# Nanobody mutations against Cystatin-A1-like

Target, Cystatin-A1-like from Metatheria: MMPRGGLSEARPATEEIQKKVDQVKSQFQKKSNVECTEFKAESYKTQVVAGTIDYVKVHIGNNKYIHMKILEPLTHADNELELLDYQCDKTKDDELVYF

Starting nanobody, numbered sequentially along the chain: EVQLVESGGGLVQPGRSLTLSCAASGFTVSNYVMGWYRQAPGKQRELVAAIYKTRTNYADSVKGRFTISRDNAKNSIYLQMNSLRPEDTALYYCALILYNRDSPDGYIEIYWGQGTQVTVSS

Computed backbone of the complex, before any changes:
Amino acid sequence: MMPRGGLSEARPATEEIQKKVDQVKSQFQKKSNVECTEFKAESYKTQVVAGTIDYVKVHIGNNKYIHMKILEPLTHADNELELLDYQCDKTKDDELVYF
Amino acid sequence: EVQLVESGGGLVQPGRSLTLSCAASGFTVSNYVMGWYRQAPGKQRELVAAIYKTRTNYADSVKGRFTISRDNAKNSIYLQMNSLRPEDTALYYCALILYNRDSPDGYIEIYWGQGTQVTVSS
Repeated sequence: MMPRGGLSEARPATEEIQKKVDQVKSQFQKKSNVECTEFKAESYKTQVVAGTIDYVKVHIGNNKYIHMKILEPLTHADNELELLDYQCDKTKDDELVYF
Repeated sequence: EVQLVESGGGLVQPGRSLTLSCAASGFTVSNYVMGWYRQAPGKQRELVAAIYKTRTNYADSVKGRFTISRDNAKNSIYLQMNSLRPEDTALYYCALILYNRDSPDGYIEIYWGQGTQVTVSS
């Protein structure tokens, strides 16, 4: 009953994806309390919903990775992105998957 | 009571066009995110298009071929489907879309119409 758009192929991060990651960085840090020496998007997959969900692989320094689930709803105000969920303790090789 | 009634489906040849209509009652369409989803046999429902105010979003598979629109006076939304392909064959649903963090998937809740069948076959 809960419909979902298909999850795209993985793509290299773009400037636009990095902007989204930067906009939700504080939400991640507040929720996770993880120290980051870097916050660089490396790749992403997109799910088309009413709006967009991006699943982003982010290097946080020292060869440590997280996956982030970022919502941009159609109703969004400027710079109003929401970090829906995240996964810590990922590796460079862990595939972005639905969560 | 929320009601969504789809119409305009049918059997068409590849390359042809159809317009789907959705009449809504029980709420004002201009105040909400509205959309079209589709479901082929044995597959999950997928978003086709959504509209809110002047913003629209389309699945990659239909960009440039499908256009969602809204007529506030008729409390209705439409889906103009051009250059139809056999893979567009599906049951098409009108949807009222609500963002709700308390929903089972944590962000979205959807109210459905009954669907209208579109079959693209030569």

All structures and outcomes here are predictions from a structural model, plausible but not verified by experiment.

## V33I+Y99H+E109M

V33I+Y99H+E109M is predicted to be harmful relative to the starting design, which remains the template. Binder Val33 rests on target Leu74, and binder Glu109 grazes target Met2. Tyr99 in CDR3 hydrogen-bonds to the target backbone at Ala50 and Leu74 and lies against Pro73 and Thr75. The shorter histidine may not reach those partners, but the mutant cannot be placed reliably.

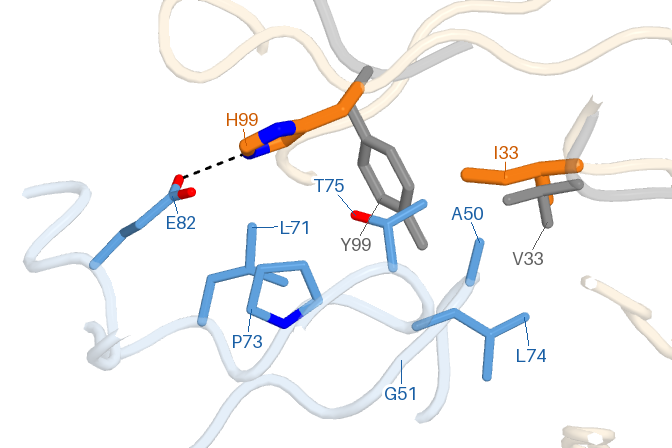
Y99H and V33I near target Ala50, Pro73, Leu74 and Thr75, with old side chains gray, new ones orange and target residues blue. Here and below, any dashes link polar atoms that lie close in one sampled model; a bond that most other predictions lack is treated as absent in the text.

## T56M+N57Q+Y58F

T56M+N57Q+Y58F is predicted to be harmless but brings no gain, and is not kept. In CDR2, Gln57 preserves the hydrogen bonds from Asn57 to the backbone of target Val49 and Gly51, suggesting that either amide serves. Binder position 56 stays free of steady contact, and position 58 loses a faint touch on target Val48.

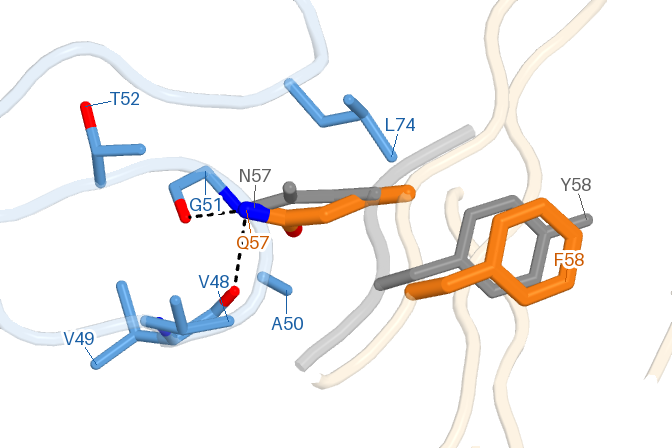
N57Q and Y58F beside target Val48, Val49 and Gly51.

## L98I+P104R

L98I+P104R is predicted to be helpful and becomes the template. Neither CDR3 position touches the target steadily, before or after. Elsewhere, binder Gln44 gains a hydrogen bond to target Arg4, while binder Arg55 loses one to target His76. These contacts do not explain the gain.

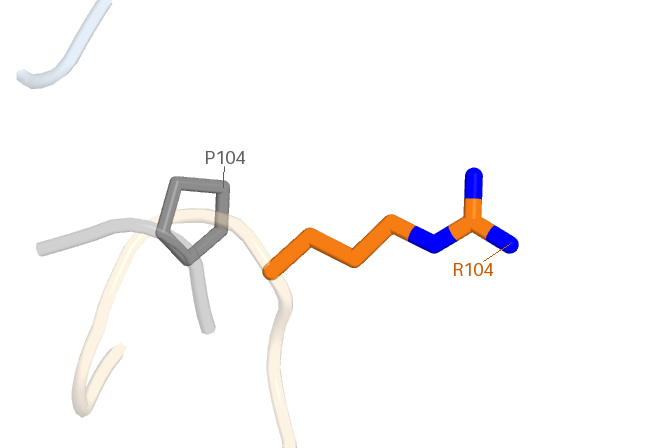
P104R, with the old binder laid onto the new pose and no target residue near enough to draw.

## N57Y+I97K+Y107N

N57Y+I97K+Y107N is predicted to be very harmful, leaving no dependable pose. The binder loses the Asn57 amide that bonds to the target backbone, and gains a charge where Ile97 meets target Ala50. It also gives up the Tyr107 ring, which in this template covers target Met2, Leu71 and Leu84. Any of these could be responsible.

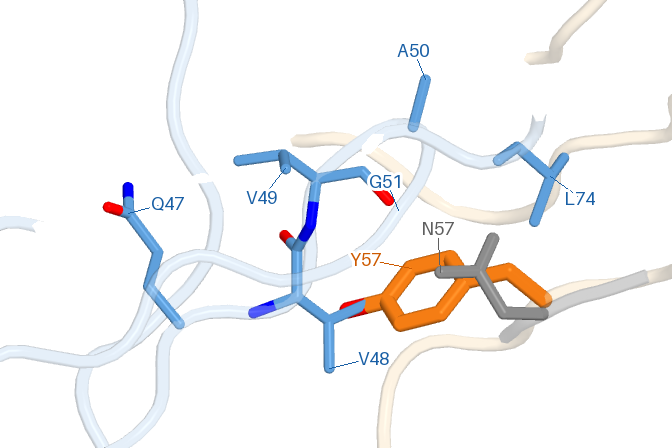
N57Y, laid onto the template's pose, near target Val49, Ala50 and Gly51.

## K53D+G106L

The prediction for K53D+G106L is harmful, so the template stands. Binder position 53 has no steady contact with either charge. The new Leu106 in CDR3 reaches target Glu82 and Leu84, but binder Tyr99 loses its bond to the target Leu74 backbone and its contact with Thr75. The bond from binder Gln44 to target Arg4 also goes.

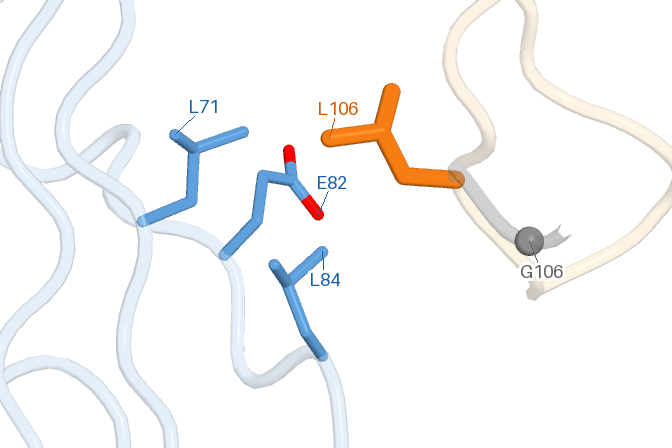
G106L near target Leu71, Glu82 and Leu84, with the old binder laid onto the new pose.

## A50F+Y58I+Y107W

A50F+Y58I+Y107W is predicted to be severely harmful, and its placement is uncertain. Binder Ala50 sits directly against target Ala50, where a phenyl ring probably lacks room. Tryptophan may also fit the hydrophobic patch under binder Tyr107 poorly, whereas binder Tyr58 has only a glancing contact to lose.

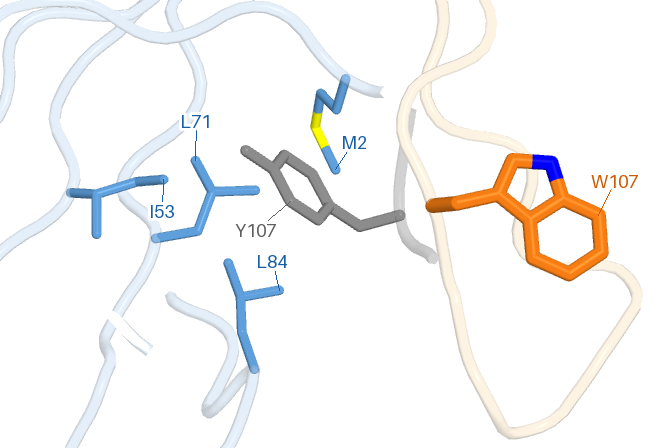
Y107W, laid onto the template's pose, among target Met2, Ile53, Leu71 and Leu84.

## Y52F+Y58R+Y107E

A strongly harmful effect is predicted for Y52F+Y58R+Y107E. Binder Tyr52, which lies on target Leu74 and Thr75, loses its hydroxyl. The other mutations bring charges toward nonpolar surface, arginine near target Val48 and glutamate near target Leu71 and Leu84. That mismatch is a plausible cause, though no reliable pose confirms it.

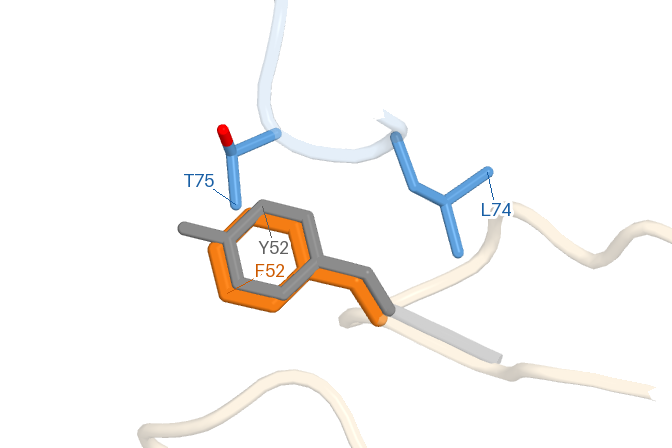
Y52F beside target Leu74 and Thr75.

## G106L+Y107P

G106L+Y107P is predicted to be harmful, with no settled pose. Binder Gly106 has no steady contact but allows CDR3 to bend. Replacing it while putting proline next door may constrain the loop, besides taking the Tyr107 ring off target Met2, Leu71 and Leu84.

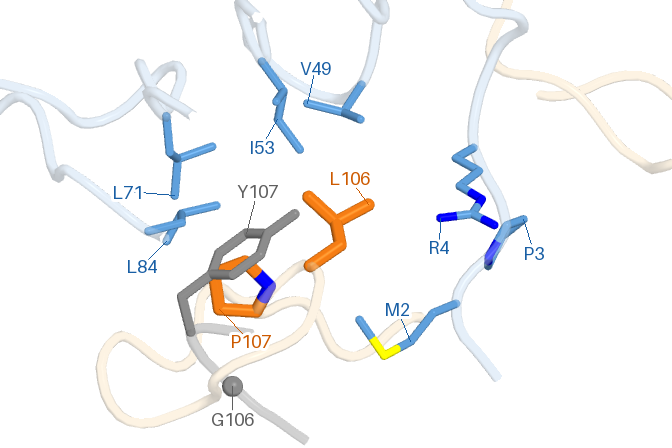
Y107P and G106L near target Met2, Ile53, Leu71 and Leu84.

## A50Y+Y52D+Y99I

A50Y+Y52D+Y99I is predicted to be very harmful, and the mutant finds no clear position on the target. It adds bulk opposite target Ala50 and puts an acid where binder Tyr52 covers target Leu74. Isoleucine also has no polar group to replace the hydroxyl of binder Tyr99. The effects cannot be separated.

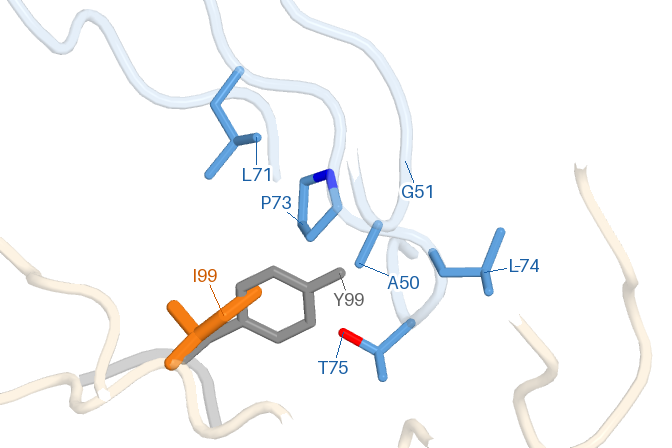
Y99I, laid onto the template's pose, near target Ala50, Pro73 and Leu74.

## Y52H+Y99M

Y52H+Y99M is likewise predicted to be very harmful. Both binder tyrosines lie against the target loop from Pro73 to Thr75. Histidine offers a smaller, more polar ring, and methionine cannot donate a side-chain hydrogen bond. A poorer fit to this loop is likely, though the mutant's pose is unresolved.

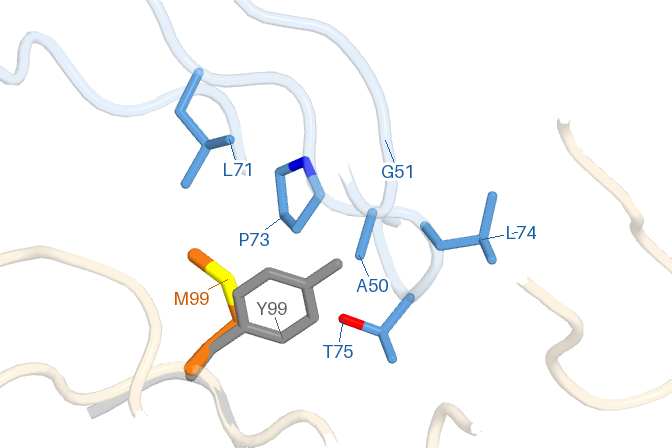
Y99M, laid onto the template's pose, near target Ala50, Pro73, Leu74 and Thr75.

## Y107P+I110V

Y107P+I110V is predicted to be harmful. Binder Pro107 still touches target Leu71 and Leu84 but no longer Met2, and binder Val110 loses isoleucine's light contact with target Pro3. Binder Gln44 also loses its bond to target Arg4. Together, these changes suggest poorer coverage of the target's N-terminus.

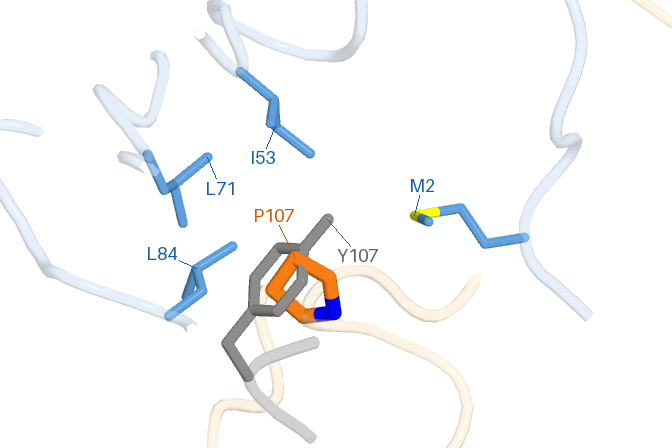
Y107P near target Met2, Ile53, Leu71 and Leu84.

## Y52F+I108P+I110T

The model predicts Y52F+I108P+I110T to be harmful and cannot position it with confidence. In the template, binder Ile108 leans on target Met2 and binder Ile110 brushes target Pro3. Proline and threonine would offer less nonpolar surface there, and the missing hydroxyl of binder Tyr52 may also matter.

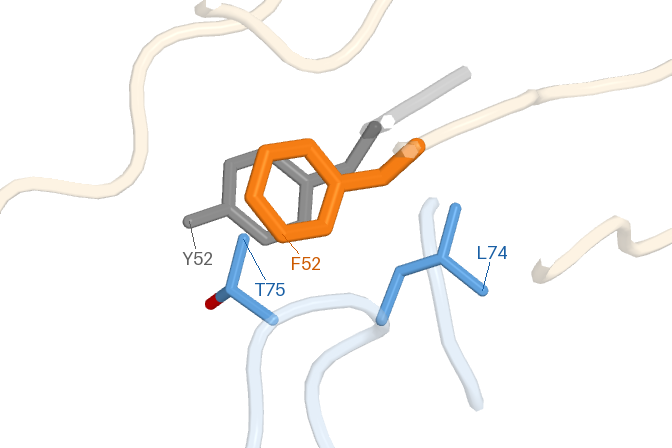
Y52F next to target Leu74 and Thr75.

## A50V+I97S+Y99M

A50V+I97S+Y99M is predicted to be harmful, and the binder shifts on the target. Binder Val50 keeps target Ala50 and adds Leu74, but binder Ser97 loses touch with target Ala50. Binder Met99 retains only target Pro73, without the backbone hydrogen bonds. New CDR3 contacts with target Val49 and Lys69 apparently fail to compensate, and binder Arg104 ends up near that lysine's like charge.

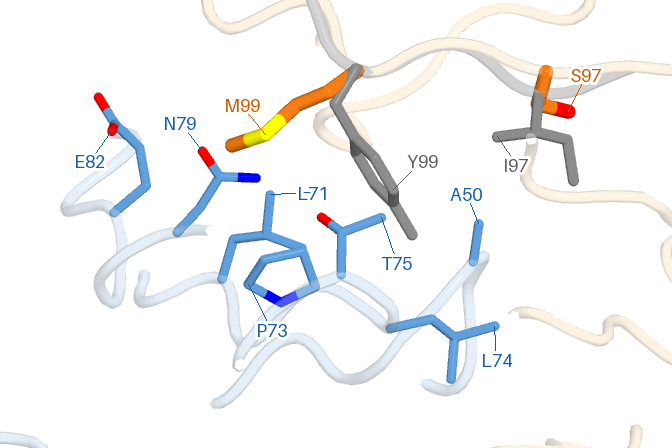
Y99M and I97S near target Ala50, Pro73 and Leu74.

## I51K+N57G+Y107W

I51K+N57G+Y107W is predicted to be severely harmful, with no trustworthy pose. Glycine removes the binder amide that bonds to target Val49 and Gly51. Binder Ile51 only skims target Leu74, so lysine might instead disturb the nanobody's own packing. Tryptophan again replaces binder Tyr107 alongside other mutations, leaving its effect unknown.

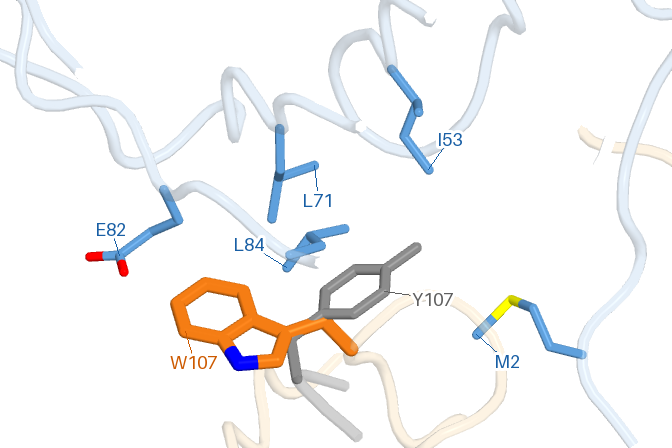
Y107W near target Met2, Leu71, Glu82 and Leu84.

## I97P+I108L

For I97P+I108L, the predicted effect is very harmful. Binder Ile97 touches target Ala50 from the base of CDR3, where proline could distort the backbone. Leucine at binder position 108, against target Met2, seems milder, but without a reliable pose this remains an inference.

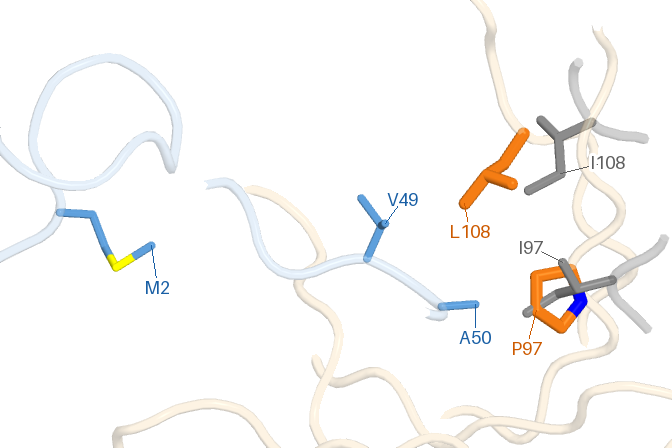
I97P and I108L near target Met2, Val49 and Ala50.

## N31D+K53D+G106L

N31D+K53D+G106L is predicted to be very helpful and becomes the template. Binder Leu106 lies against target Glu82 and Leu84, where glycine made no steady contact. Framework Arg45 gains a backbone-to-backbone hydrogen bond with target Gly5, which binder Glu46 also touches. The binder loses its bonds from Gln44 to target Arg4 and from Tyr99 to target Leu74, and its Tyr107 leaves target Leu71.

Since K53D+G106L is predicted to be harmful on the same template, N31D makes the difference in this combination. Neither binder Asp31 nor Asp53 has a steady contact, so the effect may be indirect, perhaps through charge or loop shape.

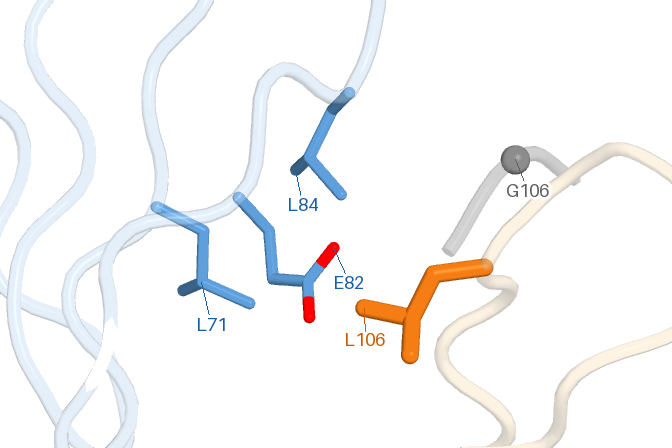
G106L beside target Leu71, Glu82 and Leu84, with the old binder laid onto the new pose.

## Y52T+N57L+Y99M

Against the new template, Y52T+N57L+Y99M is predicted to be very harmful, and no clear pose emerges. Threonine removes the binder ring on target Leu74 and Thr75. Leucine and methionine cannot reproduce the hydrogen bonds from binder Asn57 and Tyr99 to the target backbone at Val49, Ala50 and Gly51, which probably help anchor the nanobody.

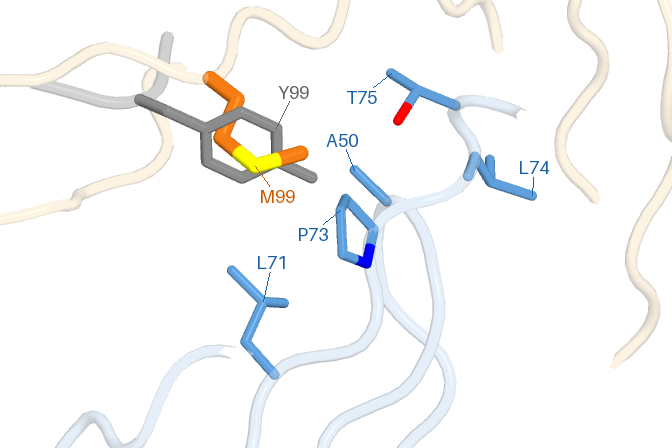
Y99M near target Ala50, Pro73, Leu74 and Thr75.

## D31E+I110V

D31E+I110V is predicted to be very harmful and is not kept. Binder Val110 gives up isoleucine's contact with target Pro3 and only grazes Met1, while binder Asn57 gains a contact with target Leu74. Binder Glu31, like aspartate, has no steady partner. Such modest changes do not explain the size of the loss.

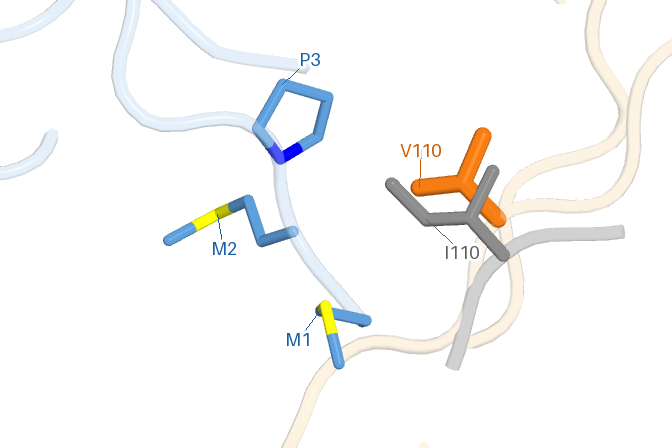
I110V near target Met1, Met2 and Pro3.

## The design with L98I+P104R and N31D+K53D+G106L

The best design overall carries both retained sets of mutations: EVQLVESGGGLVQPGRSLTLSCAASGFTVSDYVMGWYRQAPGKQRELVAAIYDTRTNYADSVKGRFTISRDNAKNSIYLQMNSLRPEDTALYYCALIIYNRDSRDLYIEIYWGQGTQVTVSS

It is predicted to be far better than the starting nanobody, with moderate confidence in the modelled interface.

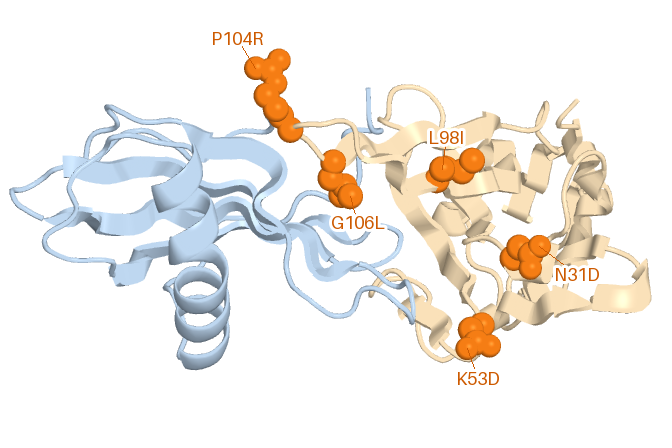
The whole final complex, with the target pale blue, the binder pale orange and side chains that differ from the start as orange spheres.

## What the target wants from a binder

The predictions favor hydrogen bonds to the target backbone from Val49 to Gly51, supplied by binder Tyr99 and an amide, asparagine or glutamine, at position 57. Target Ala50 is met by the binder's small Ala50 and nonpolar Ile97. Binder Tyr52, Arg55 and Tyr99 hold the target loop from Pro73 to Thr75.

Around this core, binder Tyr37, Ile108, Ile110 and Trp112 provide nonpolar cover for target Met2 and Pro3, and binder Leu47 does so for target Val48 and Val49. Binder Arg101 forms a salt bridge with target Glu82. Binder Leu106 and Asp53 are favored when Asp31 accompanies them, and that result, like L98I+P104R, suggests that positions outside the contact surface deserve attention.

The predictions disfavor mutants that enlarge binder Ala50, replace Tyr52, Tyr99 or Tyr107, remove the amide at 57, shorten Ile110, or put charge or proline at the nonpolar CDR3 contacts. These cautions all come from combined mutations, so the cost of each alone remains uncertain.